Mutating an antibody Fv against CutA1

Target, the CutA1 divalent ion tolerance protein from Comamonadaceae: MPAGADTPNLCVVTTTVGSAQDARRLAQAAVHARLAACVQVETITSHFRWEGAVQEEAEWRLTCKTAPRAAEALLALLDEQHPYALPEMVVQRLQASPAYGQWVDGEVAP

Starting Fv, numbered sequentially along each chain: VH: EVQLQQSGAELVKPGASVKLSCTSSGFTSTNSVMQWVKQRPEEGLEWIGRINIANGVTKYDPKFQGKATITVDTSSNTAYLQLNSLTSEDTALYYCTRLLDRHGLSKVYWGQGTLVTVSA VL: DIQMTQSPASLSASVGETVTITCRASGNIGSNLSWFQQKQGKSPQLLVYSASRLADGVPSRFSGSGSGTQYSLKINSLQPEDFGTYYCQHSTSSSTTFGGGTKLEIK

Predicted starting complex, target first:
């Protein structure tokens, strides 16, 4: 019987920035600090209410793959360096395949 | 119409404390950051700190740790700056700002400034 | 800590001229730089954010550029209402730093 089948072995932290340069900077910072094993960057379009009206803005989404034990430290790094004053940060606790979860855990600092 | 109205000028003695206020009106959203900025006569702008309206979390420039305390009363839409142990170096114009900065858009509103004069 | 060095400290120019003000960051700040204008006796006003994006209502004769550590504010065809003091600003979710300012005076 697989132990921990329902126990999250991965955290994914998602945030967005307004330029490719800022996305690269944050992704490199998180990986260099070993607070994320991998950061994937995607171009997106955001629709949101802004001062009473719906806006449409191009953004870059960062999907940071980390171990559950490092999620808080990763959030602190992103908060310290984020270009927005009011960034959105979403944390998901997930079950990855065992091999991937083990790789992520090994790349994240102890 | 969005407005930030700051409290009136203060004339205070060295060693005293003062509490400045900044009241927001005309806003349709409470999701913002309030900041305080110091400007001494004929000098540049110095950031004091900020408070996130939604969760009350504050951040300060290290130079103002222990000197300044930023609070907010959301029921009255008013932010406050308390300055302690005043000296002549605290004589300055103090601005409040309200900052909306997310999803690649930024908008900032400024109050009119409050002059604090510290005089023996 | 990121430090912002702004130049020149002062600048005189005639109406109709084009001027450029520069700001240097002590480390890579990407596109995360804003420009403010402060007219004498008035509160500062946002001109440019994200290095090159004009704030609402700002005339197109203003433009911002730069990335990494070097940034410029350009004012084409200077108008009488453009004189005052200009500040660059780097801001994150945790802190804000202003440049030292550039006073723009009309000859």
């Amino acid at each position: 019987m697989p132990a921990g089948a329902d126990t999250p072995n991965l955290c994914v932290v998602t945030t967005t920035v307004g330029s490719a340069q800022d996305a690269r900077r944050l992704a490199q910072a998180a990986v260099h600090a070993r607070l994320a094993a991998c950061v994937q960057v995607e171009t997106i379009t955001s629709h949101f209410r802004w001062e009473g009206a719906v806006q449409e803005e191009a953004e870059w989404r960062l999907t940071c793959k980390t171990a559950p034990r490092a999620a808080e430290a990763l959030l602190a790094l992103l908060d310290e360096q984020h270009p927005y004053a009011l960034p959105e940060m979403v944390v998901q606790r997930l079950q990855a395949s065992p091999a991937y979860g083990q790789w992520v855990d090994g790349e994240v600092a102890p | 119409e969005v407005q930030l109205q700051q409290s009136g000028a203060e004339l205070v003695k060295p060693g005293a404390s003062v509490k400045l206020s900044c009241t927001s009106s005309g806003f349709t959203s409470t999701n913002s950051v309030m900041q305080w900025v110091k400007q001494r006569p004929e000098e540049g702008l110095e950031w004091i700190g900020r408070i996130n309206i939604a969760n009350g979390v504050t951040k300060y420039d290290p130079k103002f740790q222990g000197k300044a305390t930023i609070t907010v009363d959301t029921s009255s839409n008013t932010a406050y700056l308390q300055l302690n142990s005043l000296t002549s170096e605290d004589t300055a114009l103090y601005y409040c700002t309200r900052l909306l900065d997310r999803h690649g858009l930024s908008k900032v509103y400024w109050g009119q400034g409050t002059l604090v004069t510290v005089s023996a | 800590d990121i430090q912002m060095t702004q130049s020149p400290a002062s600048l005189s120019a005639s109406v109709g001229e084009t001027v450029t003000i520069t700001c240097r960051a002590s480390g890579n700040i990407g596109s995360n730089l804003s420009w403010f204008q402060q007219k004498q006796g008035k509160s500062p006003q946002l001109l440019v954010y994200s290095a090159s994006r004009l704030a609402d209502g700002v005339p197109s004769r203003f433009s911002g550029s730069g990335s990494g550590t070097q940034y410029s504010l350009k004012i084409n065809s200077l108008q009488p209402e453009d004189f005052g003091t200009y500040y660059c600003q780097h801001s994150t979710s945790s802190s804000t730093t202003f440049g030292g300012g550039t006073k723009l005076e009309i000859k």

Every structure and binding outcome described here is predicted by computation, not measured.

Round 1. The backbone of heavy G104, in CDR-H3, hydrogen bonds to target Y84. What does G104N do?

Prediction: The modelled interaction gets weaker, so the starting Fv remains the parent sequence. The bond to Y84 disappears, and heavy D101 now lies near the like-charged target E57. Adding a side chain probably shifts how this loop sits.

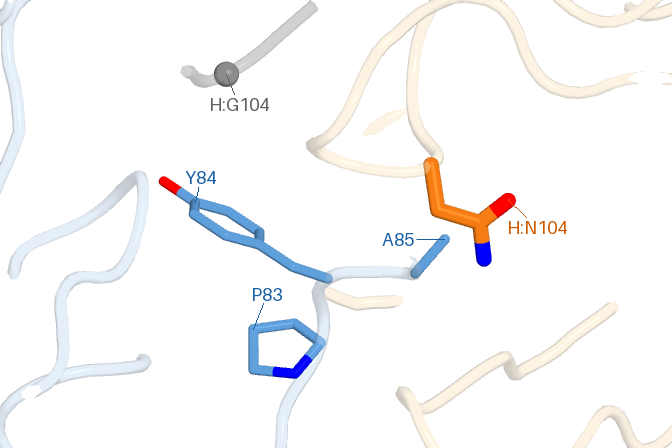
Heavy G104N near target P83, Y84 and A85, with the old binder overlaid on the new pose (old residue gray, new orange, target blue). These views use one predicted model apiece and draw its polar contacts as dashes; the text follows the consensus of the predictions, so the two can differ.

Round 2. Light R53, in CDR-L2, forms a salt bridge with target E57. How does R53G fare?

Prediction: Predicted affinity is lower, and the mutation is dropped. Glycine makes no lasting contact with the target, suggesting that the charge pair contributes.

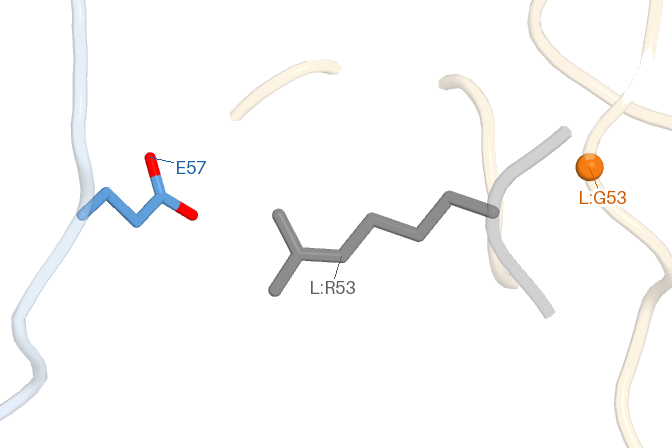
Light R53G with target E57.

Round 3. In CDR-H3, heavy L105 rests against target F48, W50, Q55 and E57, while heavy K107 pairs with target E51. What follows from L105K/K107R?

Prediction: Predicted binding is stronger, and both mutations enter the parent sequence. K105 still lies against F48, W50 and E57, and R107 keeps the salt bridge. Lysine may suit aromatic rings beside an acid because its hydrocarbon stem ends in a positive charge, but either mutation could be responsible.

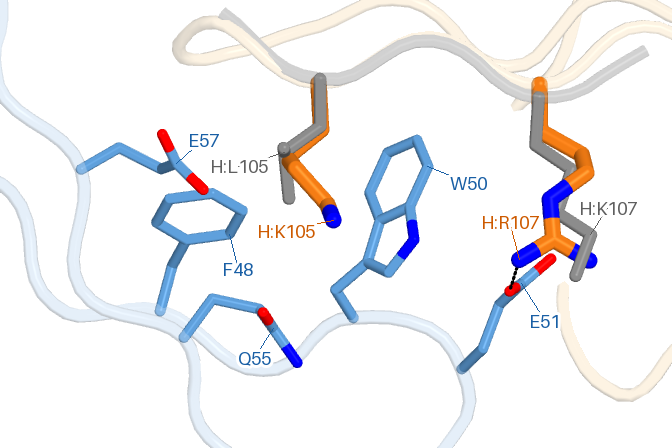
Heavy L105K/K107R with target F48, W50, E51, Q55 and E57.

Round 4. Heavy S32, in CDR-H1, grazes target L86, and heavy L99, in CDR-H3, leans on target A85. What is the effect of S32M/L99D?

Prediction: The design is far less likely to bind, by the model, and is discarded. M32 meets L86, but D99 nearly lets go of A85, and heavy D101 loses its backbone pairing with both target residues. A carboxylate may be costly beside this nonpolar patch, though neither mutation is tested alone.

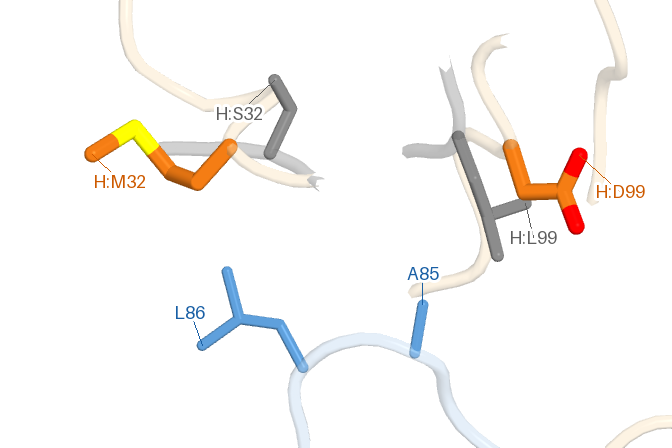
Heavy S32M/L99D with target A85 and L86.

Round 5. In CDR-L1, light S31 brushes target S19, Q21 and D22, and light N32 sits against target P83. What happens with S31A/N32Y?

Prediction: Predicted binding is weaker, and the parent sequence stands. The A31 backbone bonds to D22 and Y32 stays on P83, but heavy D101 loses its backbone pairing with target A85. The larger ring may nudge the fit, or the serine hydroxyl may be missed.

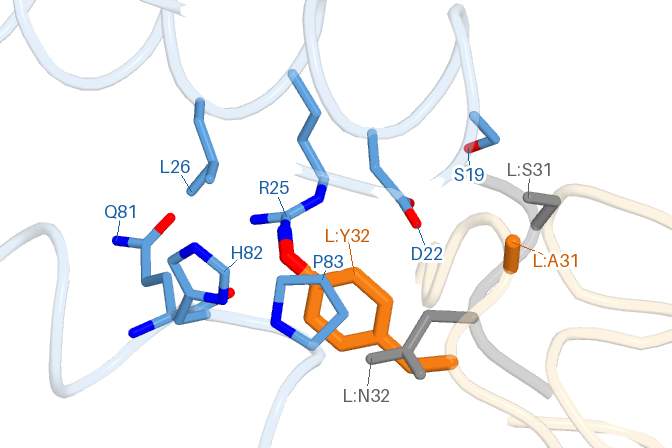
Light S31A/N32Y with target residues including S19, D22 and P83.

Round 6. Heavy G104 bonds to target Y84, and heavy K105 contacts target F48, W50 and E57. Where does G104M/K105I lead?

Prediction: The modelled interaction gets much weaker, and neither mutation is kept. M104 finds no stable partner, I105 moves to target Y84 and A85, and heavy L100 leaves target W50. Together the mutations appear to displace CDR-H3 from the aromatic surface.

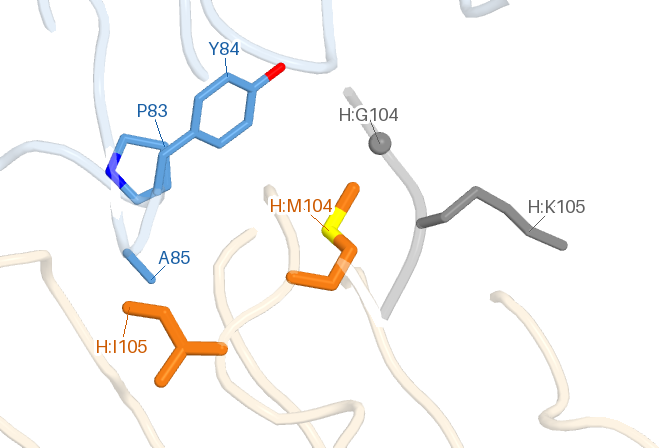
Heavy G104M/K105I near target P83, Y84 and A85, with the old binder overlaid on the new pose.

Round 7. Heavy S32 skims target L86, while light S94, in CDR-L3, touches target E80 and bonds to its backbone. What comes of heavy S32M/light S94T?

Prediction: Predicted affinity is far lower, so the pair is dropped. M32 hardly engages L86, while T94 keeps the E80 contacts and reaches target D79. Heavy K59 loses its salt bridge with D79, which may contribute, but the contacts do not fully explain so large a fall.

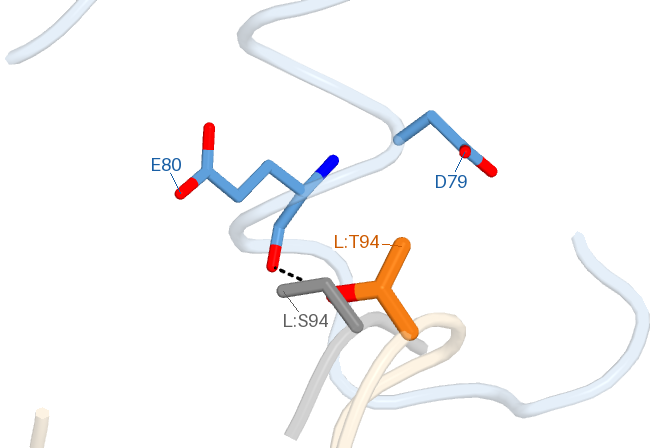
Light S94T with target D79 and E80.

Round 8. Heavy H103 lies against target F48 and E59, hydrogen bonding to the latter, and light N28 just reaches target R25. How does heavy H103L/light N28W compare?

Prediction: By the model, this design is much less likely to bind, and it is set aside. W28 settles against R25, and L103 retains both neighbors but loses the hydrogen bond. Depriving E59 of a polar partner is a plausible cost, although the bulky tryptophan could also matter.

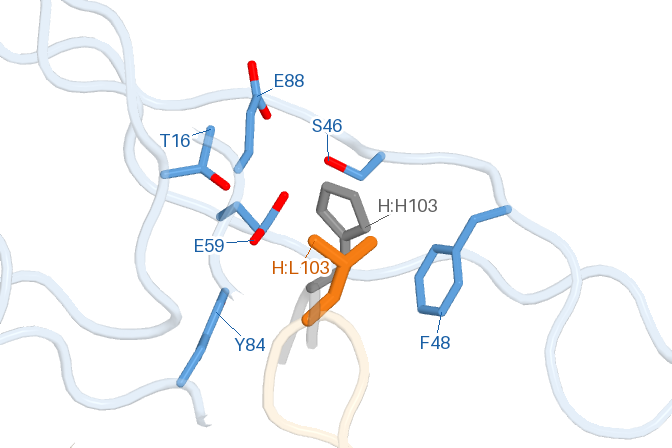
Heavy H103L with target residues including F48, E59 and E88.

Round 9. Light N32 contacts target P83, and light S94 bonds to the backbone of target E80. What does N32F/S94Y do?

Prediction: Predicted binding is much weaker, leaving the parent sequence unchanged. F32 spreads over target D22, P83 and Y84, while Y94 touches E80 without the hydrogen bond. Heavy D101 loses its backbone pairing with target A85 and L86, so the added bulk may push CDR-H3 out of place.

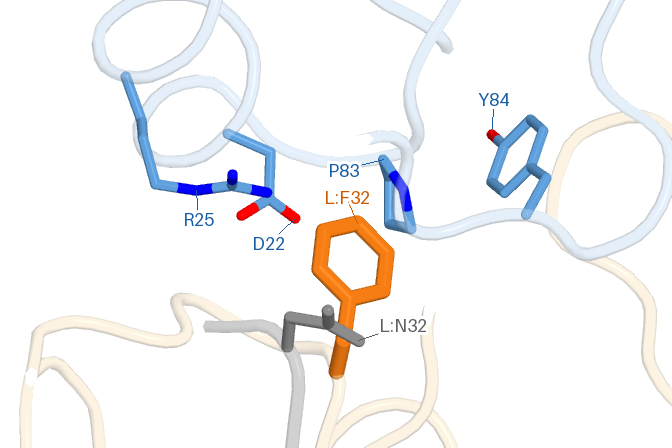
Light N32F with target D22, R25, P83 and Y84.

Round 10. Heavy R102, in CDR-H3, rests on target L86. What is the result of R102F?

Prediction: The modelled interaction gets stronger, and R102F joins the parent sequence. Phenylalanine keeps L86 and adds target F48 and W50, while heavy L100 gains contact with target E51. A nonpolar ring probably matches this hydrophobic cluster better than a charged side chain does.

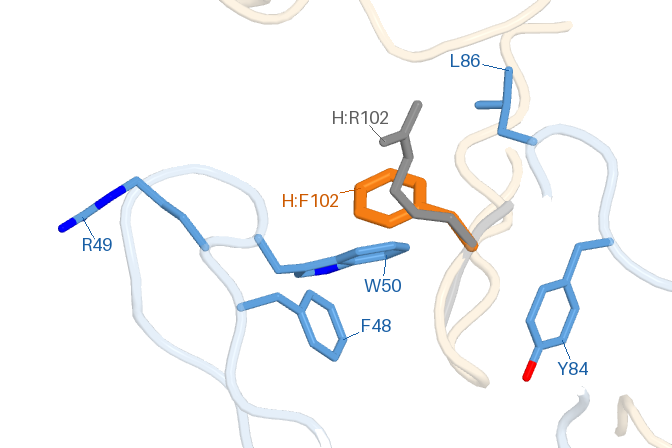
Heavy R102F with target residues including F48, W50 and L86.

Round 11. Heavy V33, in CDR-H1, presses on target L86, and light N32 on target P83. What follows from heavy V33A/light N32G?

Prediction: Predicted affinity is higher, and both mutations are carried forward. The smaller residues only graze the target, but light S93 now lies against target D79, and light S94 pairs backbones with it. Heavy D101 and light S93 each give up a hydrogen bond. Less bulk may let CDR-L3 settle differently, though neither mutation can be credited alone.

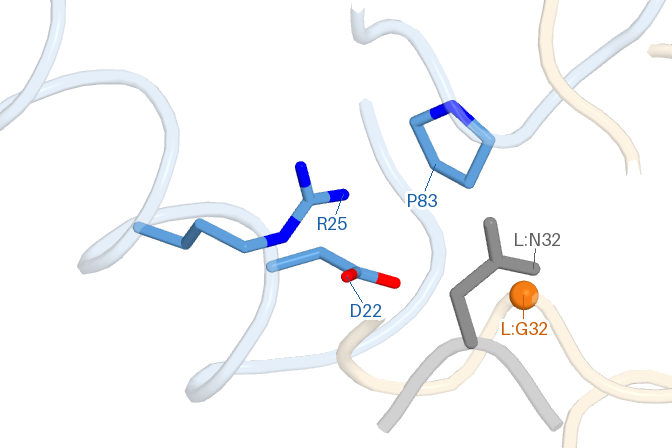
Light N32G with target D22, R25 and P83.

Round 12. Heavy R107 forms a salt bridge with target E51, and light S91, in CDR-L3, brushes target H82 and P83. How does heavy R107V/light S91G fare?

Prediction: The modelled interaction gets far weaker, and the pair is discarded. V107 touches target W50 but cannot pair with E51, and G91 stays marginal. The missing salt bridge is a likely cause.

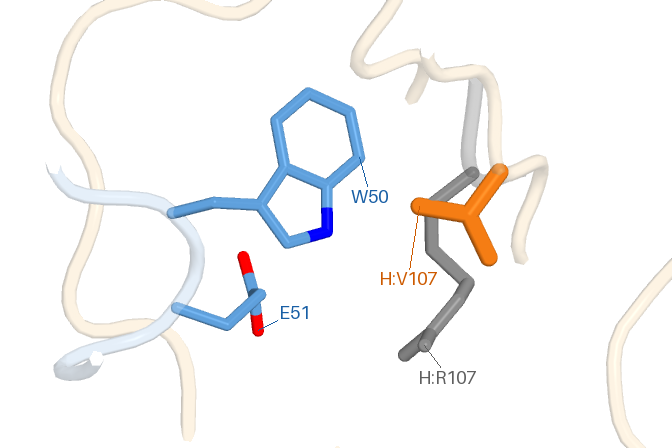
Heavy R107V with target W50 and E51.

Round 13. Light S91 makes only glancing contact with target H82 and P83. What does S91G do alone?

Prediction: Predicted binding is about the same, and the parent sequence keeps serine. Glycine makes the same faint contacts. This points to heavy R107V as the main source of the loss in round 12.

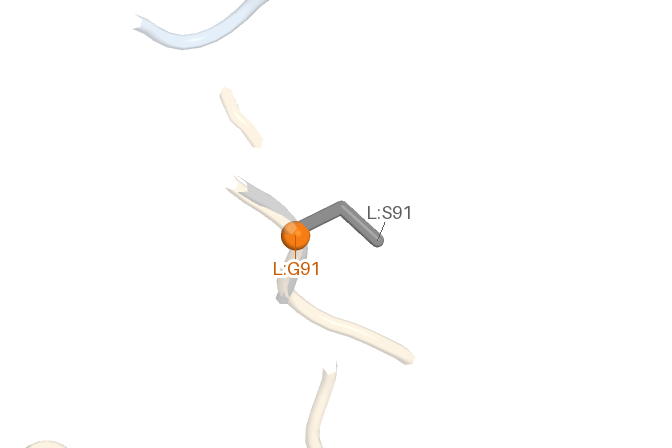
Light S91G, with no target residue near enough to draw.

Round 14. Heavy G104 bonds through its backbone to target Y84, while light S95 has no consistent target contact. What happens with heavy G104N/light S95T?

Prediction: Predicted affinity is essentially unchanged, and neither mutation is adopted. T95 stays clear of the target. Unlike in round 1, N104 preserves the Y84 bond, and it also touches target G18 and bonds to the backbone of target A58. Tolerance for asparagine here seems to depend on the rest of the binder.

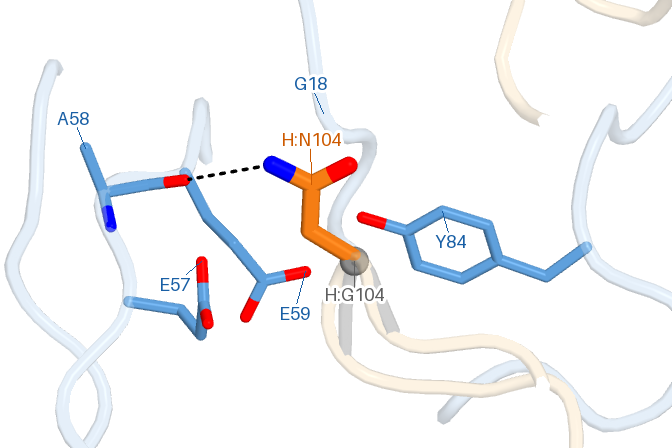
Heavy G104N with target G18, E57, A58, E59 and Y84.

Round 15. Heavy D101 nestles against target Y84 and A85 and bonds to the backbone at A85 and L86. Light S31 hydrogen bonds to target S19 and D22. What is the effect of heavy D101E/light S31D?

Prediction: The design is far less likely to bind, by the model, and is dropped. E101 still bonds to A85 and L86, but no longer backbone to backbone, and heavy L99, L100 and F102 each lose contact with a target neighbor. D31 puts a negative charge beside D22. Both the longer side chain at heavy 101 and this repulsion may contribute.

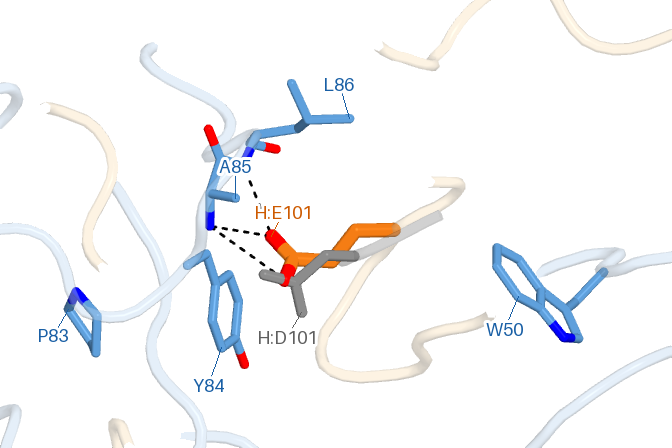
Heavy D101E with target W50, P83, Y84, A85 and L86.

The best design carries heavy V33A/R102F/L105K/K107R and light N32G, and its predicted binding is much stronger than that of the starting Fv.

Final sequence: VH: EVQLQQSGAELVKPGASVKLSCTSSGFTSTNSAMQWVKQRPEEGLEWIGRINIANGVTKYDPKFQGKATITVDTSSNTAYLQLNSLTSEDTALYYCTRLLDFHGKSRVYWGQGTLVTVSA VL: DIQMTQSPASLSASVGETVTITCRASGNIGSGLSWFQQKQGKSPQLLVYSASRLADGVPSRFSGSGSGTQYSLKINSLQPEDFGTYYCQHSTSSSTTFGGGTKLEIK

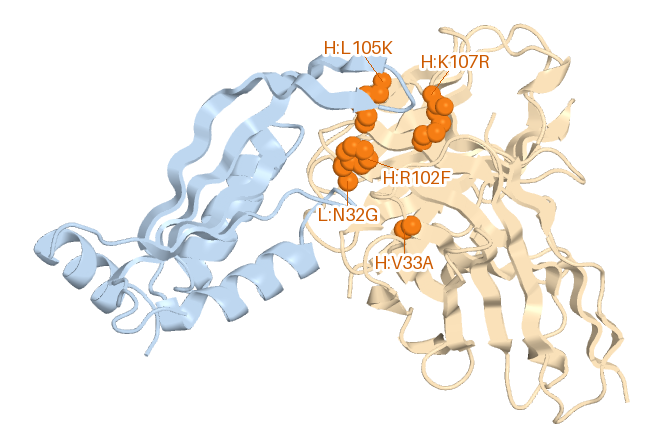
The final complex, with the target pale blue, the binder pale orange and side chains that differ from the start as orange spheres.

Against this target, the predictions favor an interface carried by CDR-H3. Nonpolar heavy L99 and L100 and aromatic F102 cover target F48, W50, A85 and L86. The short heavy D101 holds the target backbone at A85 and L86, polar heavy H103 bonds to target E59, and glycine is the dependable choice at heavy 104.

They also favor positive charges facing the target's acids: heavy R107 at E51, heavy K59 at D79, and light R53 and heavy K105 at E57. Small residues appear to suit heavy 33 and light 32, with serines at light 31, 93 and 94 supplying hydrogen bonds.

The predictions argue against removing the salt bridges. On the less certain evidence of paired mutations, they also disfavor added bulk at heavy 32, 101 or 104 and light 32 or 94, leucine at heavy 103, and acids at heavy 99 or light 31.